Target, redox-active disulfide protein 2 from Shewanella: MLYLQGNNMKRVSVLGDCDKCKKTEEMFKDISEEMAVDLIVKKDTDPQSLVKFKVTKTPAVVIDGELVHSGSVPSRADIEEWLRD

Starting antibody Fv: VH: EVQLQESGPSLVKPSQTLSLTCSVTGDSITSGLWSWIRKFPGNKLEYMGYITYLGNTGYHPSLKSRISITRDTSKNQYYLQLNSVTTEDTATYYCARTAGSYWGQGTSVTVSS VL: DIVLTQSPATLSVTPGDSVSLSCRASQSIYYLLHWYQQKSHESPRLLIKYANTLVSGIPSRFSGSGSGTDFTLSINSVETEDFGMYFCQQVANHPRTFGGGTKLEIK

Structure prediction before any mutation:
Amino acid sequence: MLYLQGNNMKRVSVLGDCDKCKKTEEMFKDISEEMAVDLIVKKDTDPQSLVKFKVTKTPAVVIDGELVHSGSVPSRADIEEWLRD
Amino acid sequence: EVQLQESGPSLVKPSQTLSLTCSVTGDSITSGLWSWIRKFPGNKLEYMGYITYLGNTGYHPSLKSRISITRDTSKNQYYLQLNSVTTEDTATYYCARTAGSYWGQGTSVTVSS
Amino acid sequence: DIVLTQSPATLSVTPGDSVSLSCRASQSIYYLLHWYQQKSHESPRLLIKYANTLVSGIPSRFSGSGSGTDFTLSINSVETEDFGMYFCQQVANHPRTFGGGTKLEIK
């Protein structure tokens, strides 16, 4: 049974272990709170995740199992777009 | 630097509506998420609700029937209305920006005959 | 509502001591917990966000740890300016809730 609140949380993985990866993680946390979007952000440093998603350049962003961005720190507008819906 | 300032009456009679204003300077309220929080006698904090940059609101379930949070983007202000107050609504009221990074100084409100 | 239980209610220490304040959640809140300090006649001040991220401008003697249900705020070598109330806040579930607070006071 699905609960309408608290159990419908989006999951974002930031792939990589670089300074830009840390910045990307922080941006998702801050923006999700500003938008009142339920979100869990995790940093994924497992190299096998890069292979799984065919990522060649970090940071990479996976939202609910789908790769949506790689190769740079995403813009605030990109993050808002991905979280808006 | 973002600054928030609460204003409104310090004394409200039971059954009336408490109305407070948060005036924001240093950033636009069309970004971020803006909240009302109150502190009861005895140091208990309660998160009352919020308004998003799109104007959507969320309220504490115990207050849902009598709370309203609104905004006026042209004045860079947002507002709290709390209807049908009782002495149990006596508290210090704070406005705050999301993530808890910026808080107003607080305004003390007493509900008394 | 998620209940946050802070312990101890009061902690008496001498400046220079290192201390730990506890916050326990009634259910998992992952890392979604903030720590605030509130001194007399002041507004709350955010110290730690998301369990372990030190807020810019907060002294490095403050740190946070924990996840799930058990969280700790640590102060390494308490200074006289650190005395006051400390609150945890969960932001995992609506409504957001605060703990009952820990008063840090001089011994």

The site combined an acidic helical stretch of the target (Lys29, Asp30, Glu33, Glu34, Met35), a loop at Ala36 and a strand carrying Ile40 and Val41. Binder residues are labelled HC for heavy chain or LC for light chain, and numbering is sequential along each chain. All structures and effects on binding described here were computational predictions, not measurements.

At the start, HC Leu33, Tyr50 and Tyr53 covered target residues Glu34 to Ala36, and HC Arg97 formed a salt bridge with target Glu34. LC Tyr30, Tyr31 and Leu32 gathered around target Ile40, while LC Lys49 paired with target Asp30. Target Glu33 was met by LC His34, Tyr50 and Arg96 and by HC Thr98. Each design was made from the best one so far, called the parent, and compared with it.

## Design 1: HC Y53R

The HC Y53R variant was predicted to bind the target less well than the parent. The tyrosine, in CDR-H2, had rested against target Met35, and the arginine variant could not be placed reliably. An aromatic ring probably suited the nonpolar methionine better than a flexible, charged side chain did.

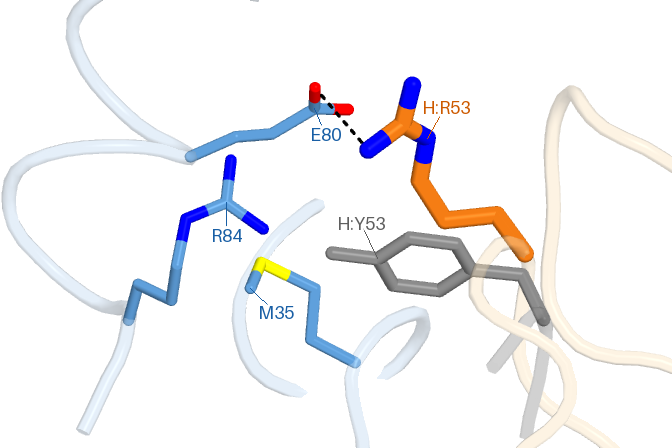
HC Y53R near target Met35, Glu80 and Arg84, with the old side chain gray, the new one orange and target residues blue. Here and below, any dashes link polar atoms that lie close in one sampled model; the description keeps to bonds found in a majority of the models.

## Design 2: HC Y50R

Modeling suggested that, upon HC Y50R, the binder lost much of its affinity. This CDR-H2 tyrosine had covered target Ala36, and no dependable binding arrangement emerged with arginine. Alanine's methyl group offers a charge no partner, so the acidity of the wider site may have been of little help here.

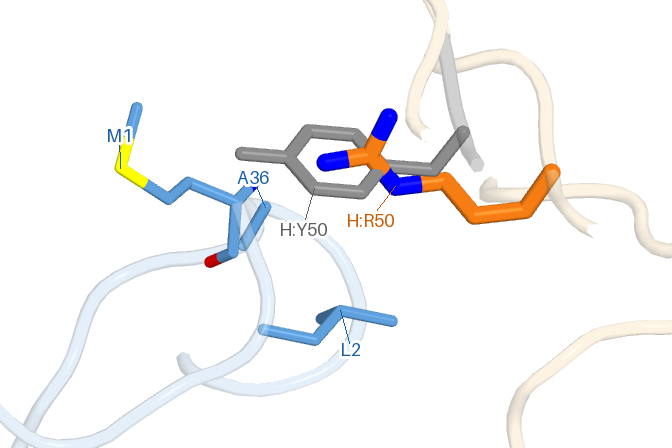
HC Y50R with target Met1, Leu2 and Ala36.

## Design 3: LC H94M

Carrying LC H94M, the binder improved on the parent in predicted binding. The CDR-L3 histidine had only grazed target Gln5, and methionine made no lasting contact. Elsewhere, LC Lys49 gained a salt bridge to target Glu26. The benefit may have been indirect, since contacts at the mutated position did not explain it. This design became the parent.

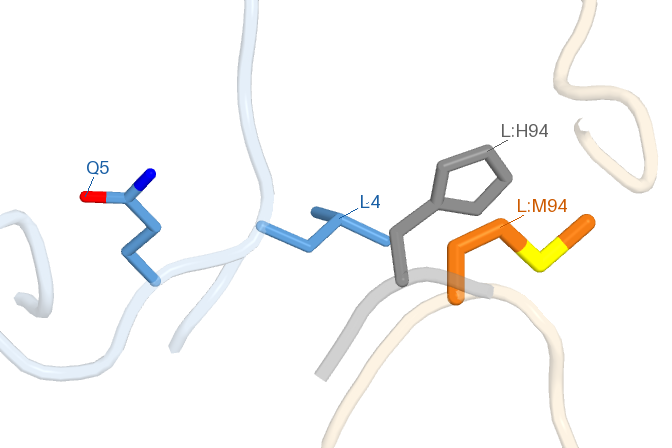
LC H94M beside target Leu4 and Gln5.

## Design 4: LC Y31A

The LC Y31A variant was computed to be a far worse binder than the parent. This CDR-L1 tyrosine had lain against target Lys29 and Ile40 and hydrogen-bonded to the backbone of target Val41, spanning helix and strand. Alanine has neither the ring nor the hydroxyl, which plausibly explained why the modeled complex became uncertain.

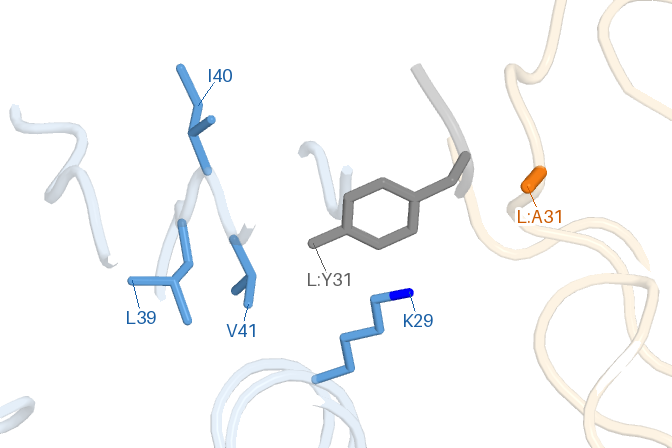
LC Y31A with target Lys29, Leu39, Ile40 and Val41.

## Design 5: LC Y30F

In the model, the binder retained about the same affinity upon LC Y30F. The CDR-L1 tyrosine had contacted target Met9 and Ile40, and phenylalanine kept only the Ile40 contact. The hydroxyl and the contact with Met9 therefore seemed to contribute little. The parent stayed as it was.

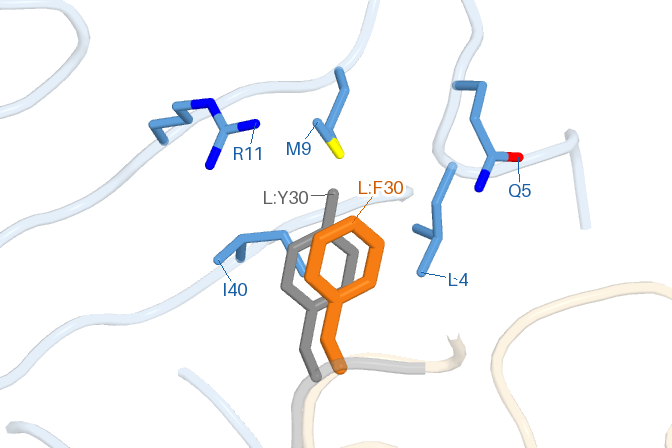
LC Y30F near target Met9, Arg11 and Ile40.

## Design 6: LC Y31L

With LC Y31L, predicted binding was severely impaired relative to the parent. No reliable placement remained, where tyrosine had engaged target Lys29, Ile40 and the Val41 backbone. Leucine supplies more nonpolar bulk than alanine, yet it too fared badly, suggesting that the position needed tyrosine's flat ring, its hydrogen bond, or both.

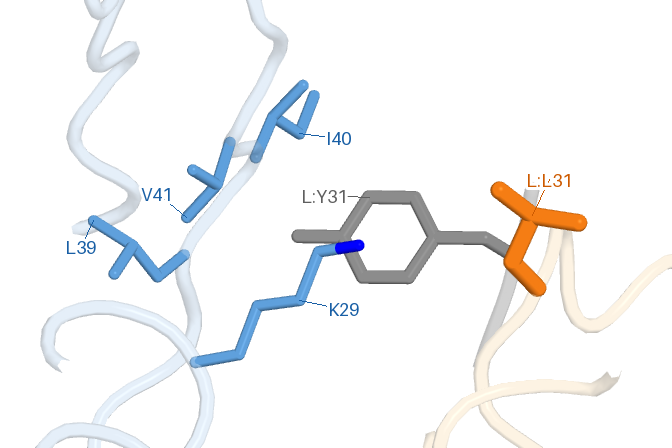
LC Y31L with target Lys29, Leu39, Ile40 and Val41.

## Design 7: HC Y53H + LC K49D

The HC Y53H + LC K49D variant was predicted to be a much poorer binder than the parent, and its position on the target was unresolved. HC Tyr53 had covered target Met35, while the framework residue LC Lys49 had formed salt bridges with target Glu26 and Asp30. Aspartate would be expected to repel those acids, and histidine offers methionine a smaller, more polar ring. Either mutation, or both, could have caused the loss.

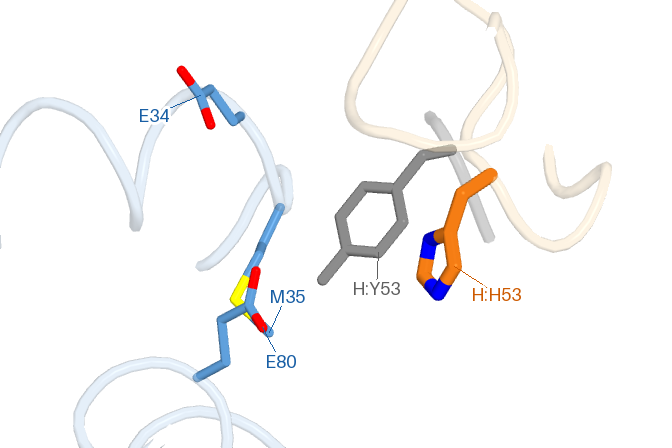
HC Y53H, laid onto the parent's pose, with target Glu34, Met35 and Glu80.

## Design 8: LC Y31V + LC K49N

Modeling indicated a large loss of affinity upon LC Y31V + LC K49N and gave no trustworthy complex. Valine was probably too short to replace tyrosine against target Lys29 and Ile40, and its side chain could not hydrogen-bond to Val41. Neutral asparagine could not reproduce lysine's salt bridges to target Glu26 and Asp30. The two effects were not separated.

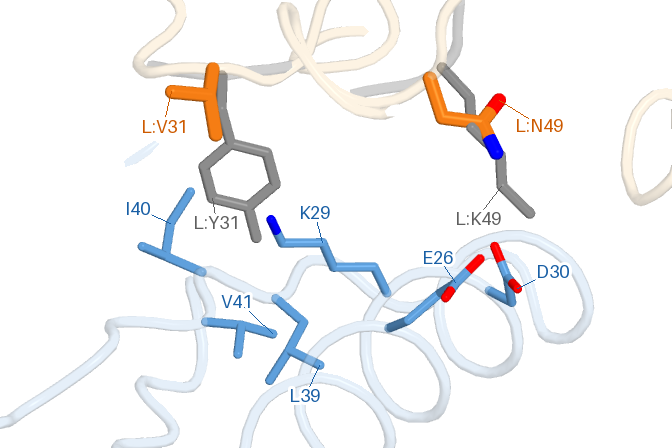
LC Y31V + LC K49N, laid onto the parent's pose, with target Glu26, Lys29, Asp30, Ile40 and Val41.

## Design 9: LC Y30I

Carrying LC Y30I, the binder was impaired in computed binding relative to the parent. Isoleucine kept the contact with target Ile40 but not Met9, and LC Lys49 gained packing against target Glu26. Phenylalanine had also given up Met9 without penalty, so the likelier cause was the exchange of a flat ring for a branched side chain.

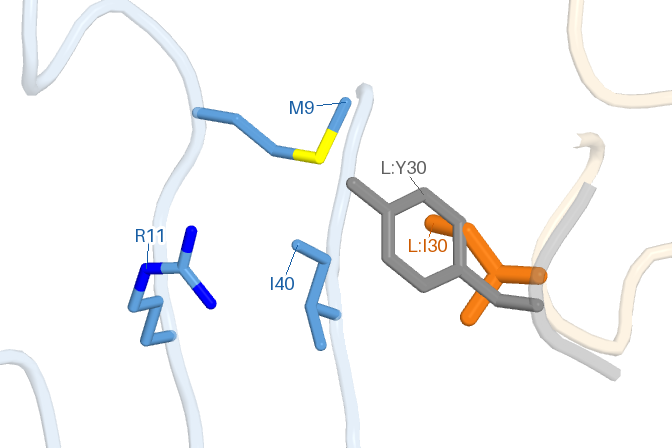
LC Y30I beside target Met9, Arg11 and Ile40.

## Design 10: HC L33Y + LC Y31P

The HC L33Y + LC Y31P variant was predicted to bind far more weakly than the parent and could not be positioned with confidence. HC Leu33, in CDR-H1, had touched target Glu34 and Ala36, where a tyrosine might have been crowded. Proline removed the LC Tyr31 side chain that met target Lys29, Ile40 and Val41. Given the earlier replacements of LC Tyr31, that loss could have sufficed, leaving the effect of HC L33Y unknown.

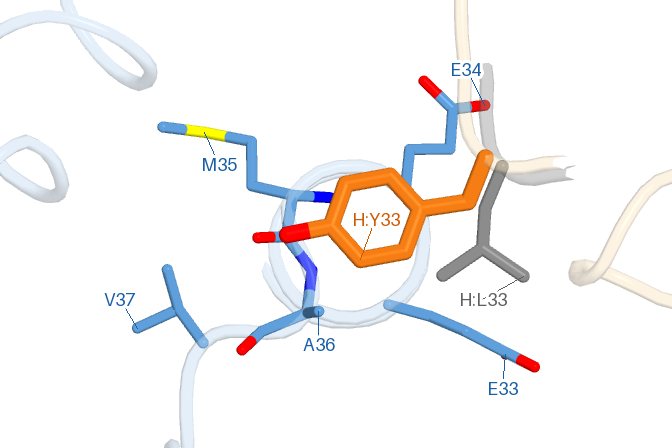
HC L33Y, laid onto the parent's pose, with target Glu33 through Val37.

## Design 11: HC T98R

Modeling suggested that affinity fell sharply upon HC T98R. The CDR-H3 threonine had only brushed target Glu33 in the parent, and the arginine variant had no well-defined binding mode. Although arginine can pair with glutamate, light-chain residues already attended Glu33, and there may have been no room for a long side chain.

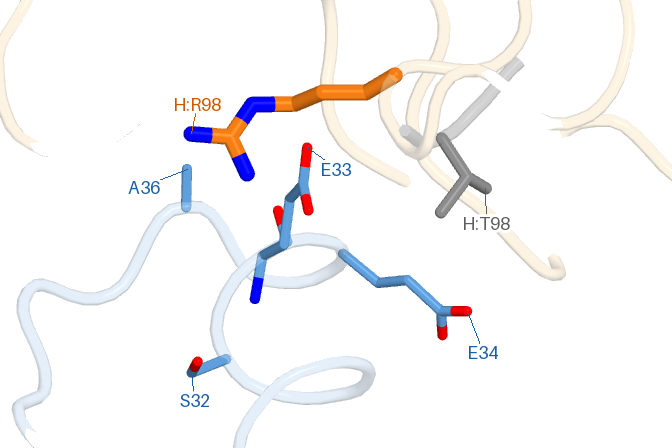
HC T98R, laid onto the parent's pose, with target Ser32, Glu33, Glu34 and Ala36.

## Design 12: HC A99P

With HC A99P, predicted binding improved over the parent. The CDR-H3 alanine had made no persistent contact, whereas proline lay against target Asp30, Glu33 and Glu34. The HC Gly32 backbone gained a hydrogen bond to target Glu34 and HC Leu54 reached target Met35, although HC Leu33 lost its Glu34 contact. Proline's compact ring probably fitted the helix surface and may also have steadied the loop. This design became the parent.

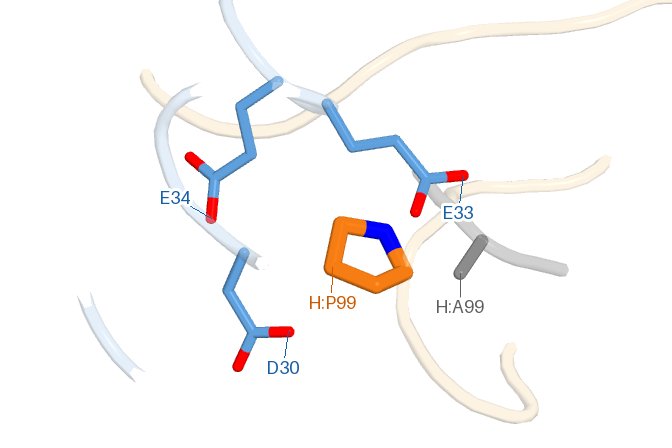
HC A99P with target Asp30, Glu33 and Glu34.

## Design 13: HC Y53P

The HC Y53P variant was computed to be a far worse binder than the parent. By now the tyrosine lay against target Glu34 and Met35 and hydrogen-bonded to target Glu80. Proline kept only a glancing contact with Glu34, and HC Thr52 and Leu54 both lost Met35. A new hydrogen bond from LC Tyr50 to target Asp30 did not compensate. Besides removing the aromatic ring, proline may have distorted CDR-H2.

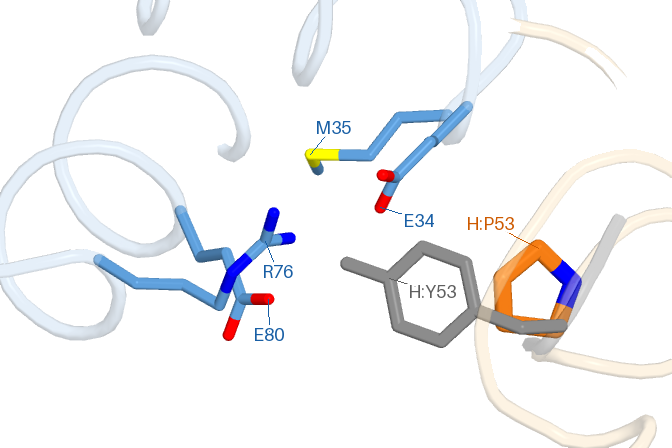
HC Y53P near target Glu34, Met35, Arg76 and Glu80.

## Design 14: LC Y50F + LC A92L

Modeling suggested that the binder gained affinity upon LC Y50F + LC A92L. In CDR-L2, the tyrosine had touched target Lys29 and hydrogen-bonded to its backbone and to target Glu33. Phenylalanine gave up those bonds but lay across target Lys29, Asp30 and Glu33, while HC Pro99 lost its Glu33 contact.

In CDR-L3, the alanine had skimmed target Tyr3 and Leu4, and leucine was similarly marginal at target Met9 and Asp38. Broader packing by phenylalanine was a plausible explanation, but neither mutation was tested alone. Both were carried into the new parent.

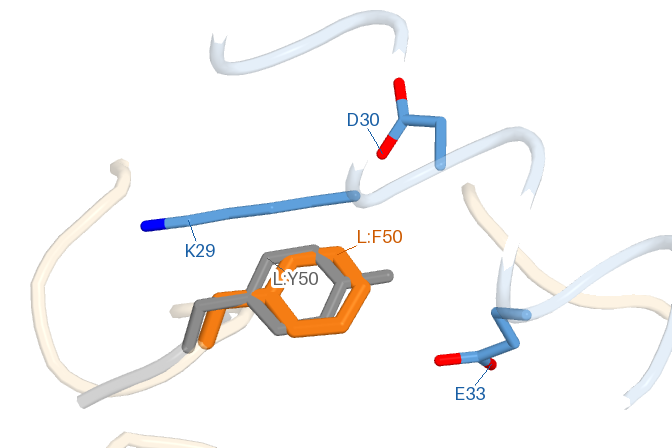
LC Y50F with target Lys29, Asp30 and Glu33.

## Design 15: HC G32N

Carrying HC G32N, the binder was greatly impaired in predicted binding relative to the parent. The CDR-H1 glycine's backbone hydrogen bond to target Glu34 disappeared, and asparagine scarcely met that residue. HC Leu33 shifted from target Glu33 to Glu34, and HC Thr52 and Leu54 lost target Met35. Having no side chain, glycine probably allowed a close approach that asparagine disturbed.

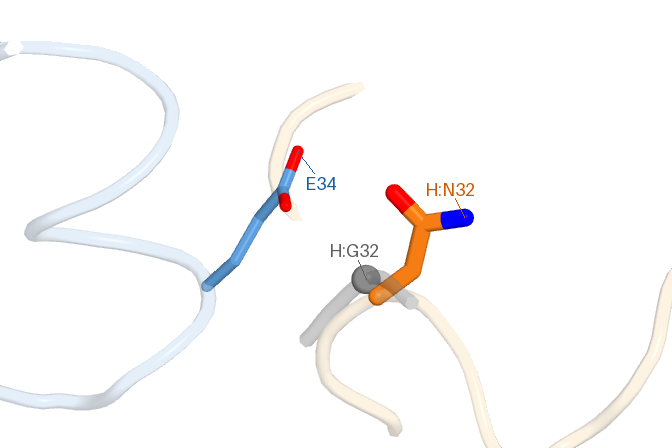
HC G32N beside target Glu34.

## Design 16: HC G32V + HC T52I

The HC G32V + HC T52I variant was predicted to be a worse binder than the parent. Valine leaned on target Glu34 without the backbone hydrogen bond, while isoleucine, in CDR-H2, preserved threonine's contact with target Met35. HC Tyr53 lost its hold on target Glu34 and Glu80, HC Leu33 again moved from target Glu33 to Glu34, and HC Thr98 gained packing against Glu33. This fitted a preference for HC Gly32, although the isoleucine's share remained unknown.

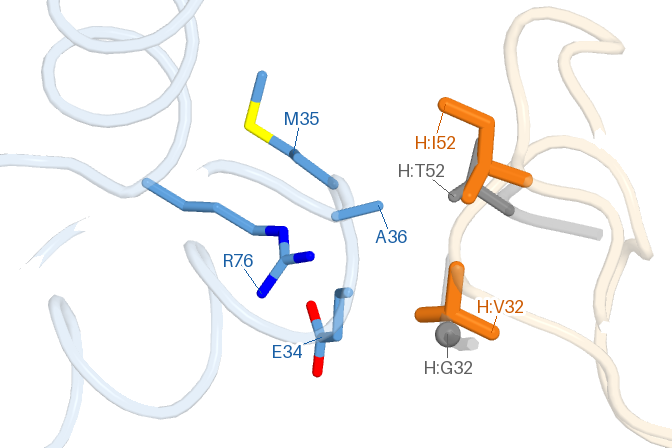
HC G32V + HC T52I with target Glu34, Met35, Ala36 and Arg76.

## Design 17: LC F50R

In the model, the binder lost a great deal of affinity upon LC F50R. Where phenylalanine had covered target Lys29, Asp30 and Glu33, arginine formed salt bridges with target Glu26, Asp30 and Glu33, but also lay against Lys29, bringing like charges close. Packing was lost between HC Leu33 and target Glu33, LC Tyr31 and target Val41, and LC Lys49 and target Glu26. Repulsion and a poorer fit apparently outweighed the new salt bridges.

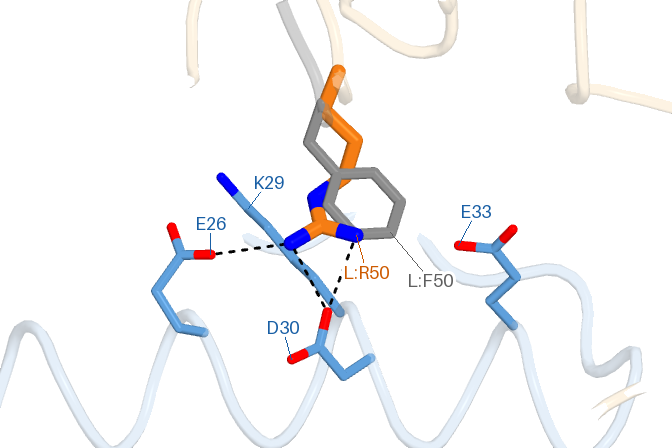
LC F50R with target Glu26, Lys29, Asp30 and Glu33.

## The final design and the target's preferences

Design 14 was the best overall. It carried HC A99P + LC Y50F + LC A92L + LC H94M and was predicted to bind far better than the starting Fv, with a confidently modeled interface.

Final sequences: VH: EVQLQESGPSLVKPSQTLSLTCSVTGDSITSGLWSWIRKFPGNKLEYMGYITYLGNTGYHPSLKSRISITRDTSKNQYYLQLNSVTTEDTATYYCARTPGSYWGQGTSVTVSS VL: DIVLTQSPATLSVTPGDSVSLSCRASQSIYYLLHWYQQKSHESPRLLIKFANTLVSGIPSRFSGSGSGTDFTLSINSVETEDFGMYFCQQVLNMPRTFGGGTKLEIK

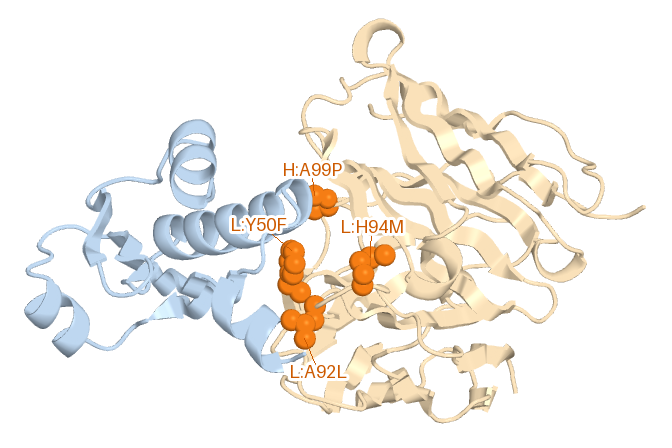
The whole final complex, with the target pale blue, the binder pale orange and side chains that differ from the start as orange spheres.

On the light chain, the predictions favored tyrosine at LC 31, joining target Lys29 to the Ile40 and Val41 strand, and an aromatic ring at LC 30 against Ile40. They favored phenylalanine at LC 50 over the helix, at least together with LC Leu92, and methionine at LC 94 for reasons the contacts left open. The best design kept LC Lys49 opposite target Glu26 and Asp30, and LC His34 and Arg96 at target Glu33, though none of these was tested alone.

On the heavy chain, they favored compact residues along the helix: HC Gly32 for its backbone bond to target Glu34, HC Thr98 for a hydrogen bond to target Glu33, and HC Pro99 for close packing. Tyrosines at HC 50 and 53 covered target Ala36 and Met35.

The changes to avoid were removing these aromatic rings, adding a side chain at HC 32 and, probably, removing the positive charge at LC 49. Although the site was acidic, arginine lowered predicted binding at every position where it was introduced. The predictions favored close packing around the existing charge pairs over extra positive charge.